# Substitutions at a nanobody interface with a YbjN domain protein

The nanobody covered a surface formed by two helices and their adjoining loops, including the C-terminal tail, on a YbjN domain-containing protein from Catalimonadaceae. All structures and outcomes were computed by structure prediction, and none was confirmed experimentally.

Target: MDLLQFLQNLAEELEGSFSEYDEHTSVIVVPMKDGRFQSVQGKIHSLDDQDTKMITFTSKVCPYYHQMDLVDFMTENKKMIFSKFTVDNTFIKTEASVFLEFVSDHNKNFLKDMIHEVAEMADKWEHKLTGLDVF

Starting nanobody: QVQLVESGGGLVQAGGSLRLSCAASGSISSFNRIGWYRQAPGKQRELVAAIILGVITNYADSVKGRFTLSRDNAKNTVYLQMNSLKPEDTAVYYCNVLKDGDYWGQGTQVTVSS

In silico complex, binder last:
């Protein structure tokens, strides 16, 4: 089973959708609470002389600015099972990485739980930070 | 545990201005969200304005251009400057922070007469 067909099948099992942007980048859209959806990007990269490849799943939380205090995200990382909050120059994200050879039917249930956590924790904090449902 | 003390509410004629203050018992730079909500009689509590992660400021559409949220980190105080007040702005205004959960002040009444 090729990688793209596997990821598409996995997206369907998550009741979401799959899109390929280029040979290294795909997106899985995962349904969340209250009719919301969360996008999870999967990006393939090489570690060294191209013998070892990784896929990194990320989901955006909000824009990052260097003045932000990120301690609560670091604390939340202790509670997460498969993924962690990370930052780059642009966004706070949830993130998980695996070796590309790990992406197979043998590990399908683990991959589903991992991708779901990446989506769910990003959605939860994105929504929580807006403060629209605090009652 | 975060304690919040609001002040600055009152009665004002339409077109007038008020400035609300909220003093917090802790470093406001560490709060994930700090801002103001309001609740009019018979309505649900709604967001007015908030600072998210100390940087991103959001306003309700109904108050954009009229209200300005600001802060003084040294005094652990956030301010809501309310200009061009309308009768529909009449509500109890609550200070709110998100830290390990949501914390609320006691509320301050704002009444705008026509």
């Amino acid at each position: 089973m090729d990688l793209l067909q596997f990821l598409q099948n996995l997206a369907e099992e998550l009741e979401g959708s799959f899109s390929e942007y280029d040979e290294h980048t795909s997106v899985i859209v995962v349904p969340m609470k209250d009719g919301r959806f969360q996008s999870v990007q999967g990006k393939i990269h090489s570690l060294d002389d191209q013998d070892t490849k990784m896929i990194t799943f990320t989901s955006k939380v909000c824009p990052y600015y260097h003045q932000m205090d990120l301690v609560d995200f670091m604390t939340e990382n202790k509670k997460m099972i498969f993924s962690k909050f990370t930052v780059d120059n642009t966004f706070i994200k949830t993130e998980a990485s695996v070796f590309l050879e790990f992406v197979s039917d043998h590990n399908k249930n683990f991959l589903k739980d991992m991708i779901h956590e990446v989506a769910e924790m990003a959605d939860k904090w994105e929504h929580k930070l807006t403060g629209l449902d605090v009652f | 545990q975060v304690q919040l003390v609001e002040s600055g509410g009152g009665l004002v004629q339409a077109g007038g201005s008020l400035r609300l203050s909220c003093a917090a018992s802790g470093s406001i730079s560490s709060f994930n969200r700090i801002g103001w909500y309001r609740q009019a009689p018979g309505k649900q509590r709604e967001l007015v304005a908030a600072i998210i992660l100390g940087v991103i400021t959001n306003y309700a559409d109904s108050v954009k251009g009229r209200f300005t949220l600001s802060r003084d980190n040294a005094k652990n105080t956030v301010y809501l400057q309310m200009n061009s007040l309308k009768p529909e702005d009449t509500a109890v205004y609550y200070c709110n922070v998100l830290k390990d959960g949501d914390y609320w002040g006691q509320g301050t009444q704002v009444t705008v007469s026509s």

Numbering runs sequentially along each chain and follows no antibody scheme. Each round made substitutions in the working design, the best nanobody so far, and was compared with it.

## Round 1

S30->G, L53->F, I56->L and L98->F sharply decreased predicted affinity, leaving no reliable model of the complex. L53 in CDR2 had rested against target M68, F73 and L129, where a rigid aromatic ring may have fitted poorly. The starting sequence remained the working design.

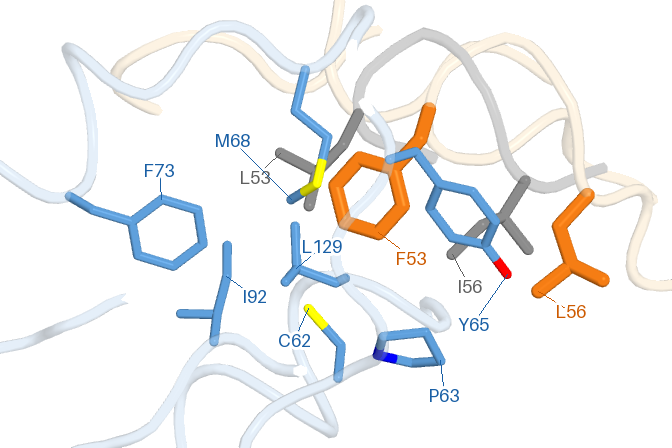
L53->F and I56->L near target Y65, M68, F73 and L129, with old side chains gray, new ones orange and target residues blue. Each close-up shows one of several predicted models, with close polar atoms joined by dashes; only those that persist from model to model count as bonds in the text.

## Round 2

With I52->R and K99->Q, the nanobody was expected to be a much weaker binder, and its placement became uncertain. I52 in CDR2 had contacted target L129, a nonpolar partner probably ill suited to arginine. K99 in CDR3 had only grazed target D72.

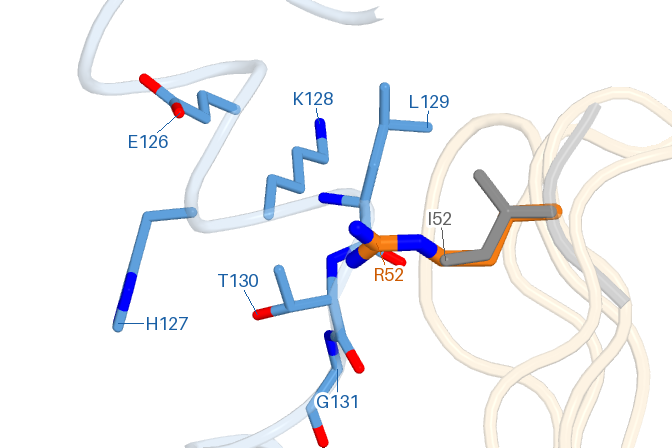
I52->R laid onto the earlier pose, near target K128, L129 and T130.

## Round 3

S30->Y and R33->F, both in CDR1, greatly decreased predicted affinity, and no dependable pose emerged. R33 had hydrogen-bonded to the backbone of target K128, which a phenylalanine side chain cannot do. S30 had made little contact.

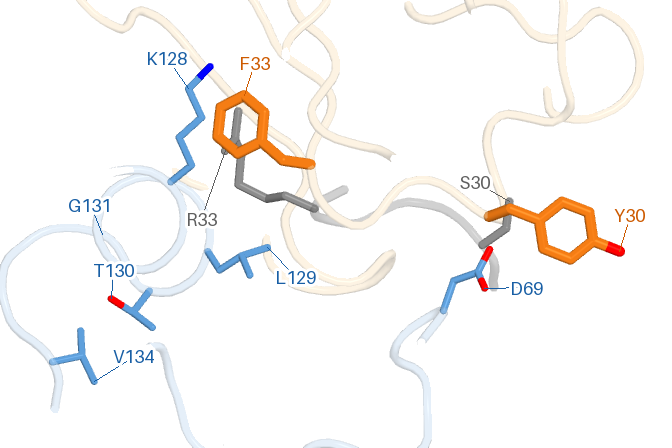
R33->F and S30->Y with target D69, K128 and G131.

## Round 4

N32->D with L53->F gave a far weaker expected binder that could not be placed reliably. N32 in CDR1 had hydrogen-bonded to target D72, so aspartate plausibly brought two negative charges together, although phenylalanine at 53 could also have been responsible.

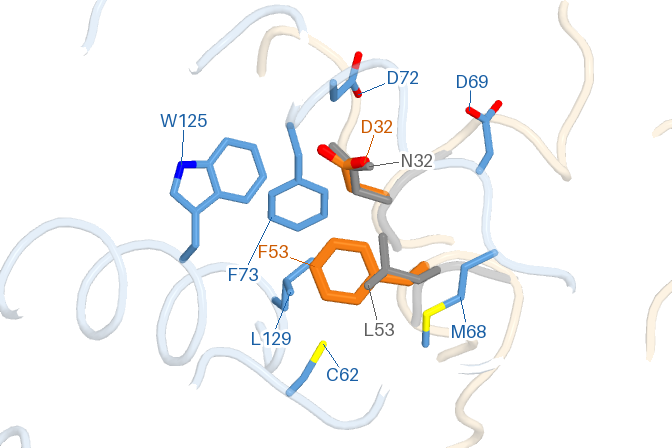
L53->F and N32->D laid onto the earlier pose, near target M68, D72 and F73.

## Round 5

L53->I and L98->M decreased predicted affinity steeply and left the binding mode unresolved. Both kept nonpolar character, so shape may have mattered, either at 53 beside target M68, F73 and L129 or at 98 in CDR3 beside target K128.

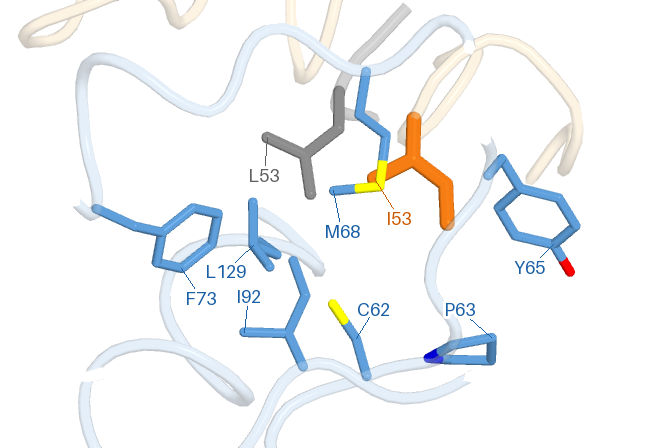
L53->I among target M68, F73 and L129.

## Round 6

After N32->Y, R33->I, I56->V and D102->V, predicted affinity decreased greatly, with no trustworthy pose. The substitutions removed the side chains that had hydrogen-bonded to target D72 and the K128 backbone, a possible cause. The starting sequence was still the working design.

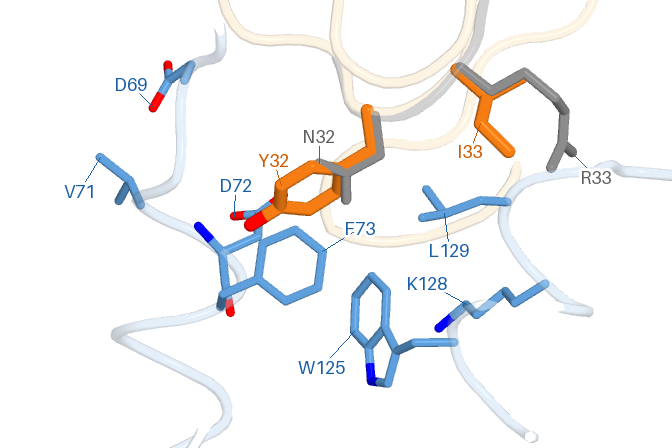
N32->Y and R33->I laid onto the earlier pose, near target D72, W125 and K128.

## Round 7

S30->R and L53->G increased predicted affinity, and the variant became the working design. Whereas S30 had scarcely reached the target, R30 lay against target Q67 and hydrogen-bonded to the H66 backbone. Glycine gave up the leucine's nonpolar packing, and the nanobody shifted. Its F31 formed a backbone hydrogen bond with target Q67, and its N32 bonded to the backbone of target D69. Closer engagement of this loop by CDR1 apparently outweighed the lost packing.

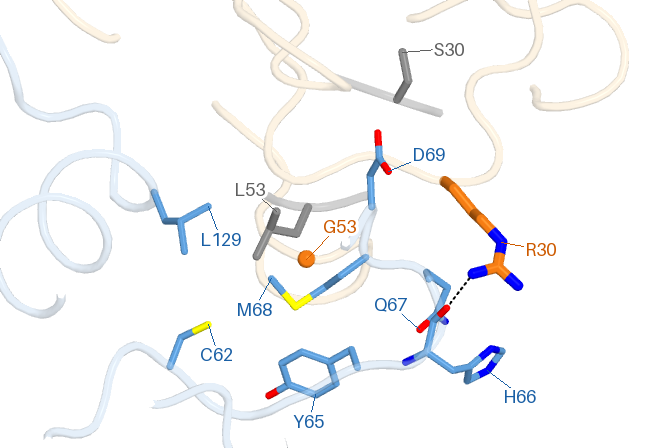
L53->G and S30->R beside target H66, Q67, M68 and D69.

## Round 8

S29->T, I56->S, K99->T and D100->G produced a stronger expected binder and were carried forward. In CDR3, G100 kept the backbone hydrogen bonds to target D69 and D72 while removing a negative charge near D72, which plausibly relieved repulsion. T99 exchanged a salt bridge with target D69 for a hydrogen bond. S56 lost the contact with target Y65, T29 stayed peripheral, and the nanobody's R33 gained a salt bridge with target D133.

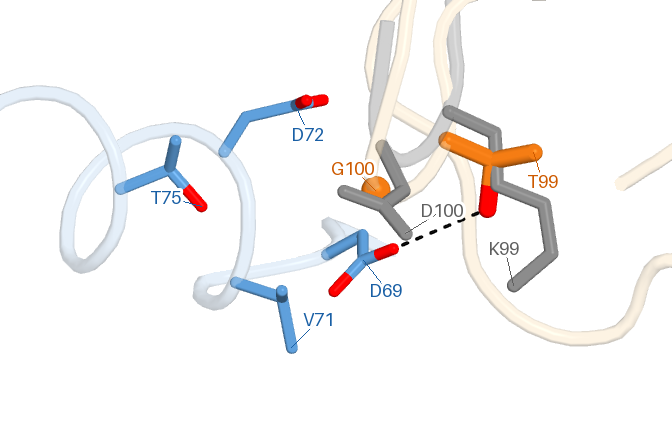
D100->G and K99->T beside target D69, V71 and D72.

## Round 9

G54->D, V55->A, L98->S and G101->E decreased predicted affinity sharply, and the complex could not be modelled with confidence. Serine probably could not replace the packing of L98 against target D72, W125 and K128. Glutamate also added negative charge where the G101 backbone had bonded to target D72.

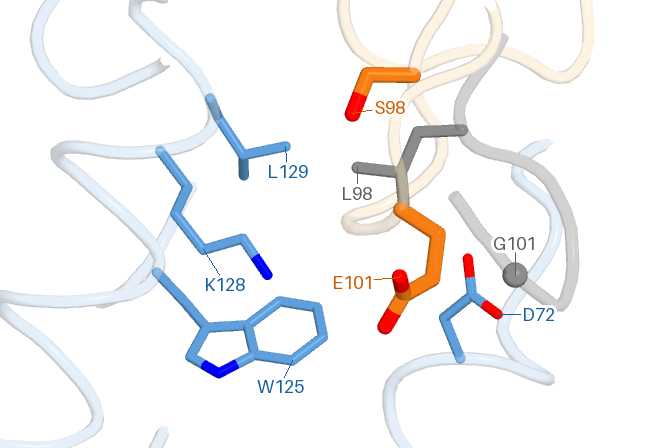
L98->S and G101->E near target D72, W125 and K128.

## Round 10

The variant carrying R30->D, N32->I, R33->H and N58->D was expected to be a much weaker binder and had no settled orientation. Every replaced residue had hydrogen-bonded to the target, including N58 in CDR2 to the T130 backbone. Aspartate at 30 may also have repelled target D69.

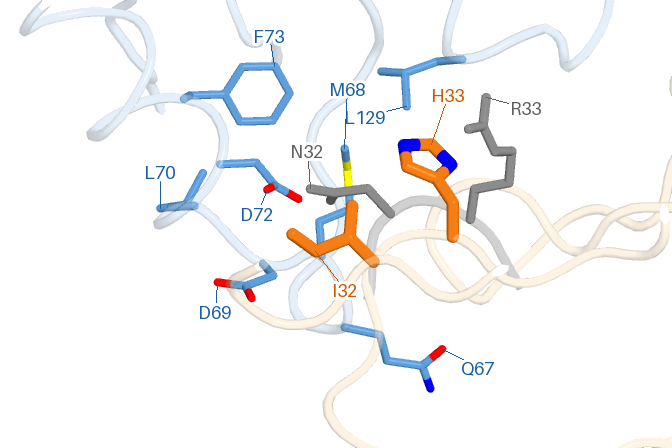
R33->H and N32->I laid onto the earlier pose, near target D69, D72 and L129.

## Round 11

T29->F, R33->I, G53->I and G54->F caused a large decrease in predicted affinity, without a credible pose. Isoleucine could not reproduce the bonds from R33 to target D133 and the K128 backbone. The other substitutions added bulk beside target Y65, Q67 and M68, possibly crowding that loop.

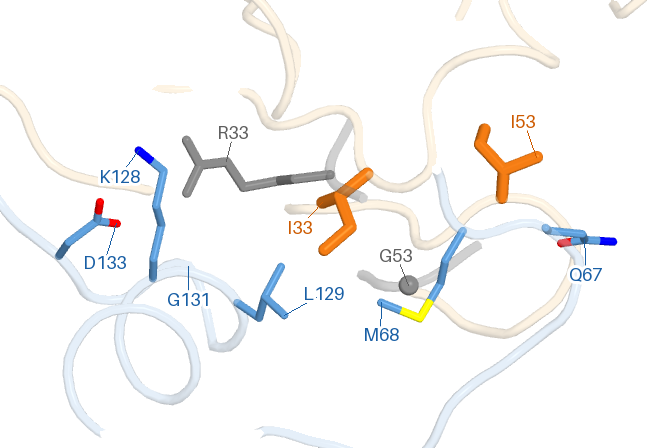
R33->I and G53->I laid onto the earlier pose, near target M68, K128 and D133.

## Round 12

R30->S and T99->K restored starting residues and greatly decreased predicted affinity, leaving the pose in doubt. Serine was probably too short to match the contacts of R30 with target H66, Q67 and D69. Lysine at 99 had been tolerated in round 7, making the arginine's loss the likelier cause, though this was not isolated.

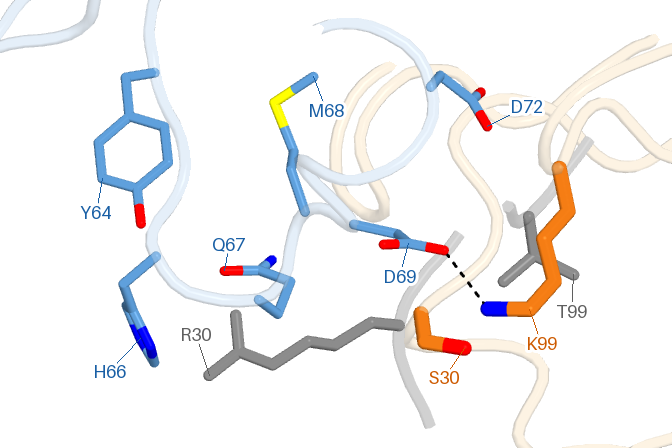
R30->S and T99->K beside target H66, Q67 and D69.

## Round 13

G54->V and L98->M yielded a weaker expected binder, so the round 8 sequence remained the working design. M98 met target D72, W125 and K128 just as leucine had, and V54 in CDR2 made fuller contact with target Q67. These contacts did not explain the decrease.

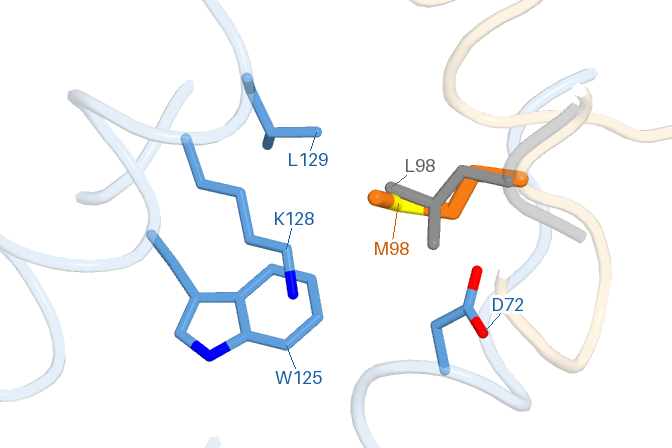
L98->M against target D72, W125 and K128.

## Round 14

N32->L, G53->L, T57->I and D102->E increased predicted affinity, giving a new working design. L32 traded hydrogen bonds with target D69 and D72 for packing against M68, D72, F73 and L129. The restored L53 now lay against target C62, Y65 and L129, so the leucines plausibly covered this largely nonpolar patch together. The nanobody's R30 gained a salt bridge and a backbone hydrogen bond with target D69. E102 lost the aspartate's salt bridge with target K128, and I57 made no lasting contact.

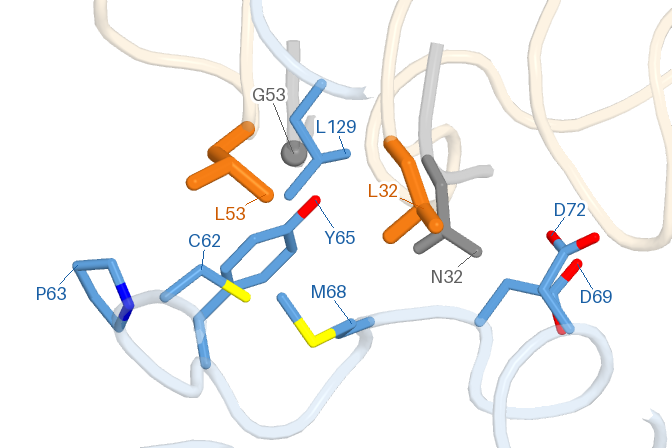
N32->L and G53->L with target C62, Y65, M68, D72 and L129.

## Round 15

With L32->I, I52->L, G100->D and G101->D, predicted affinity decreased steeply and no reliable placement was found. Both glycines had bonded to target D72 through their backbones, so aspartates there probably introduced repulsion. The leucine and isoleucine exchanges may also have disturbed packing on target L129.

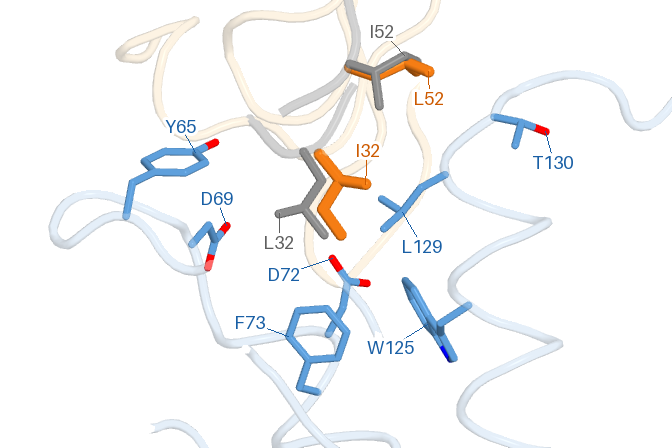
L32->I and I52->L laid onto the earlier pose, near target D72, F73 and L129.

## Round 16

L32->F, I52->L, L53->I and G100->L made the nanobody a far weaker expected binder with an uncertain pose. Positions 32, 52 and 53 had all contacted target L129 and remained nonpolar, suggesting that hydrophobicity alone was insufficient. Leucine at 100 might also have crowded target D72.

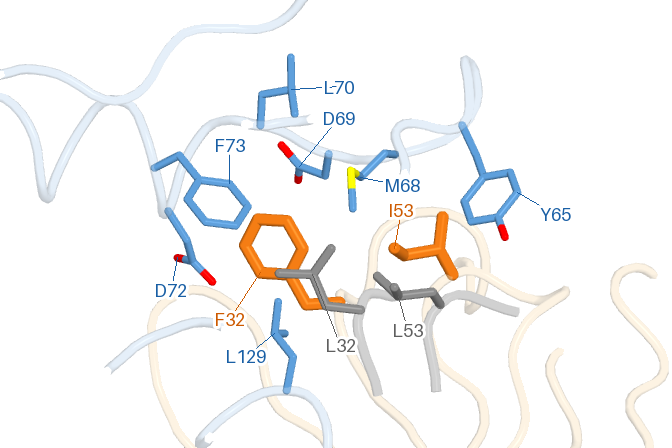
L32->F and L53->I near target Y65, M68, F73 and L129.

## Round 17

T29->W, I52->N, N58->L and G101->D greatly decreased predicted affinity, and the modelled complex was unreliable. Asparagine put a polar group where I52 had met target L129, while leucine could not keep the N58 hydrogen bond to target T130. Acid beside target D72 or added bulk near Q67 could also have contributed.

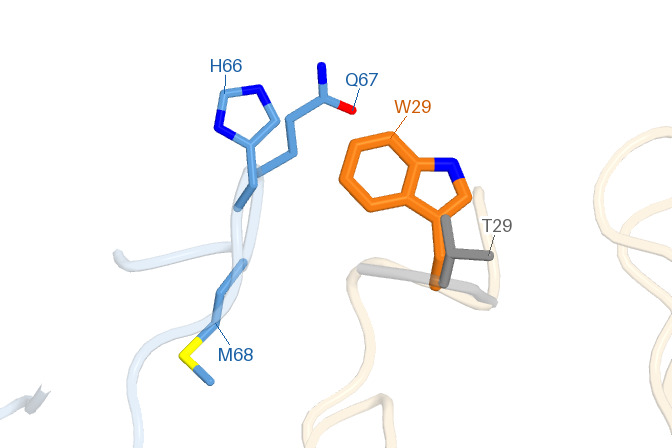
T29->W beside target H66, Q67 and M68.

## Round 18

T29->S, L32->N, T99->K and G101->T gave a much weaker expected binder and were not kept. N32 recovered its hydrogen bonds to target D69 and D72 but lacked the leucine's packing, and T101 lost the backbone bond to D72. K99 formed a salt bridge with target D69 while the nanobody's R30 lost its own, perhaps through competition. The new polar contacts apparently did not offset these losses.

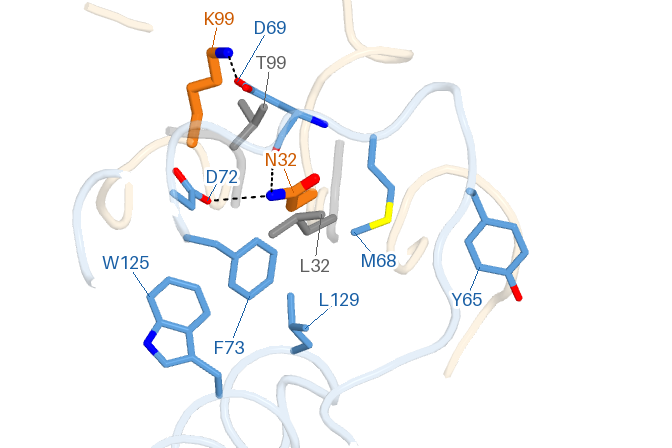
L32->N and T99->K near target M68, D69, D72 and F73.

## The final design and the target's preferences

The round 14 design was the best overall, with a confidently modelled interface and a predicted affinity far above that of the start. It carried S29->T, S30->R, N32->L, I56->S, T57->I, K99->T, D100->G and D102->E.

Final nanobody: QVQLVESGGGLVQAGGSLRLSCAASGSITRFLRIGWYRQAPGKQRELVAAIILGVSINYADSVKGRFTLSRDNAKNTVYLQMNSLKPEDTAVYYCNVLTGGEYWGQGTQVTVSS

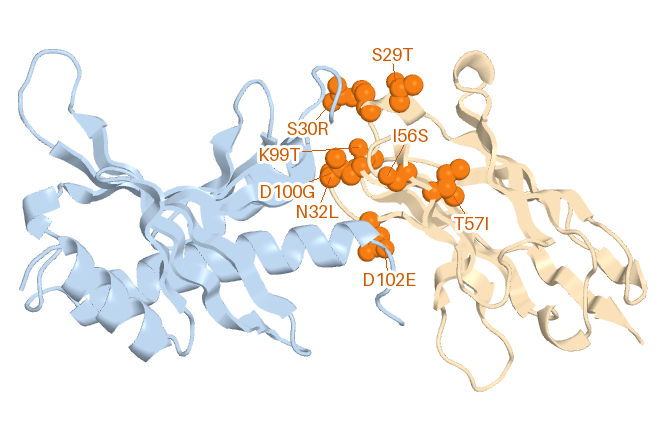
The final complex, with the target pale blue, the nanobody pale orange and side chains differing from the start as orange spheres.

Because substitutions always came in groups, preferences at single positions remain inferences. The predictions favored aliphatic side chains on the patch formed by target Y65, M68, F73 and L129: leucine at nanobody positions 32 and 53, and isoleucine at 52. Glycine at 53 was tolerated in a shifted pose. Around acidic target D69 and D72, they favored arginine at 30, threonine at 99 and glycines at 100 and 101 for backbone hydrogen bonding.

Along target K128 to F135, the favored designs kept nanobody R33, Y37 and N58 as hydrogen-bond partners for the target backbone and L98 against target K128. In the final design, framework Q44, R45 and W104 also lay against target F135.

The predictions argued against adding acidic side chains near target D69 and D72, placing aromatic residues or isoleucine at nanobody positions 32 and 53, and replacing R33, I52 or L98.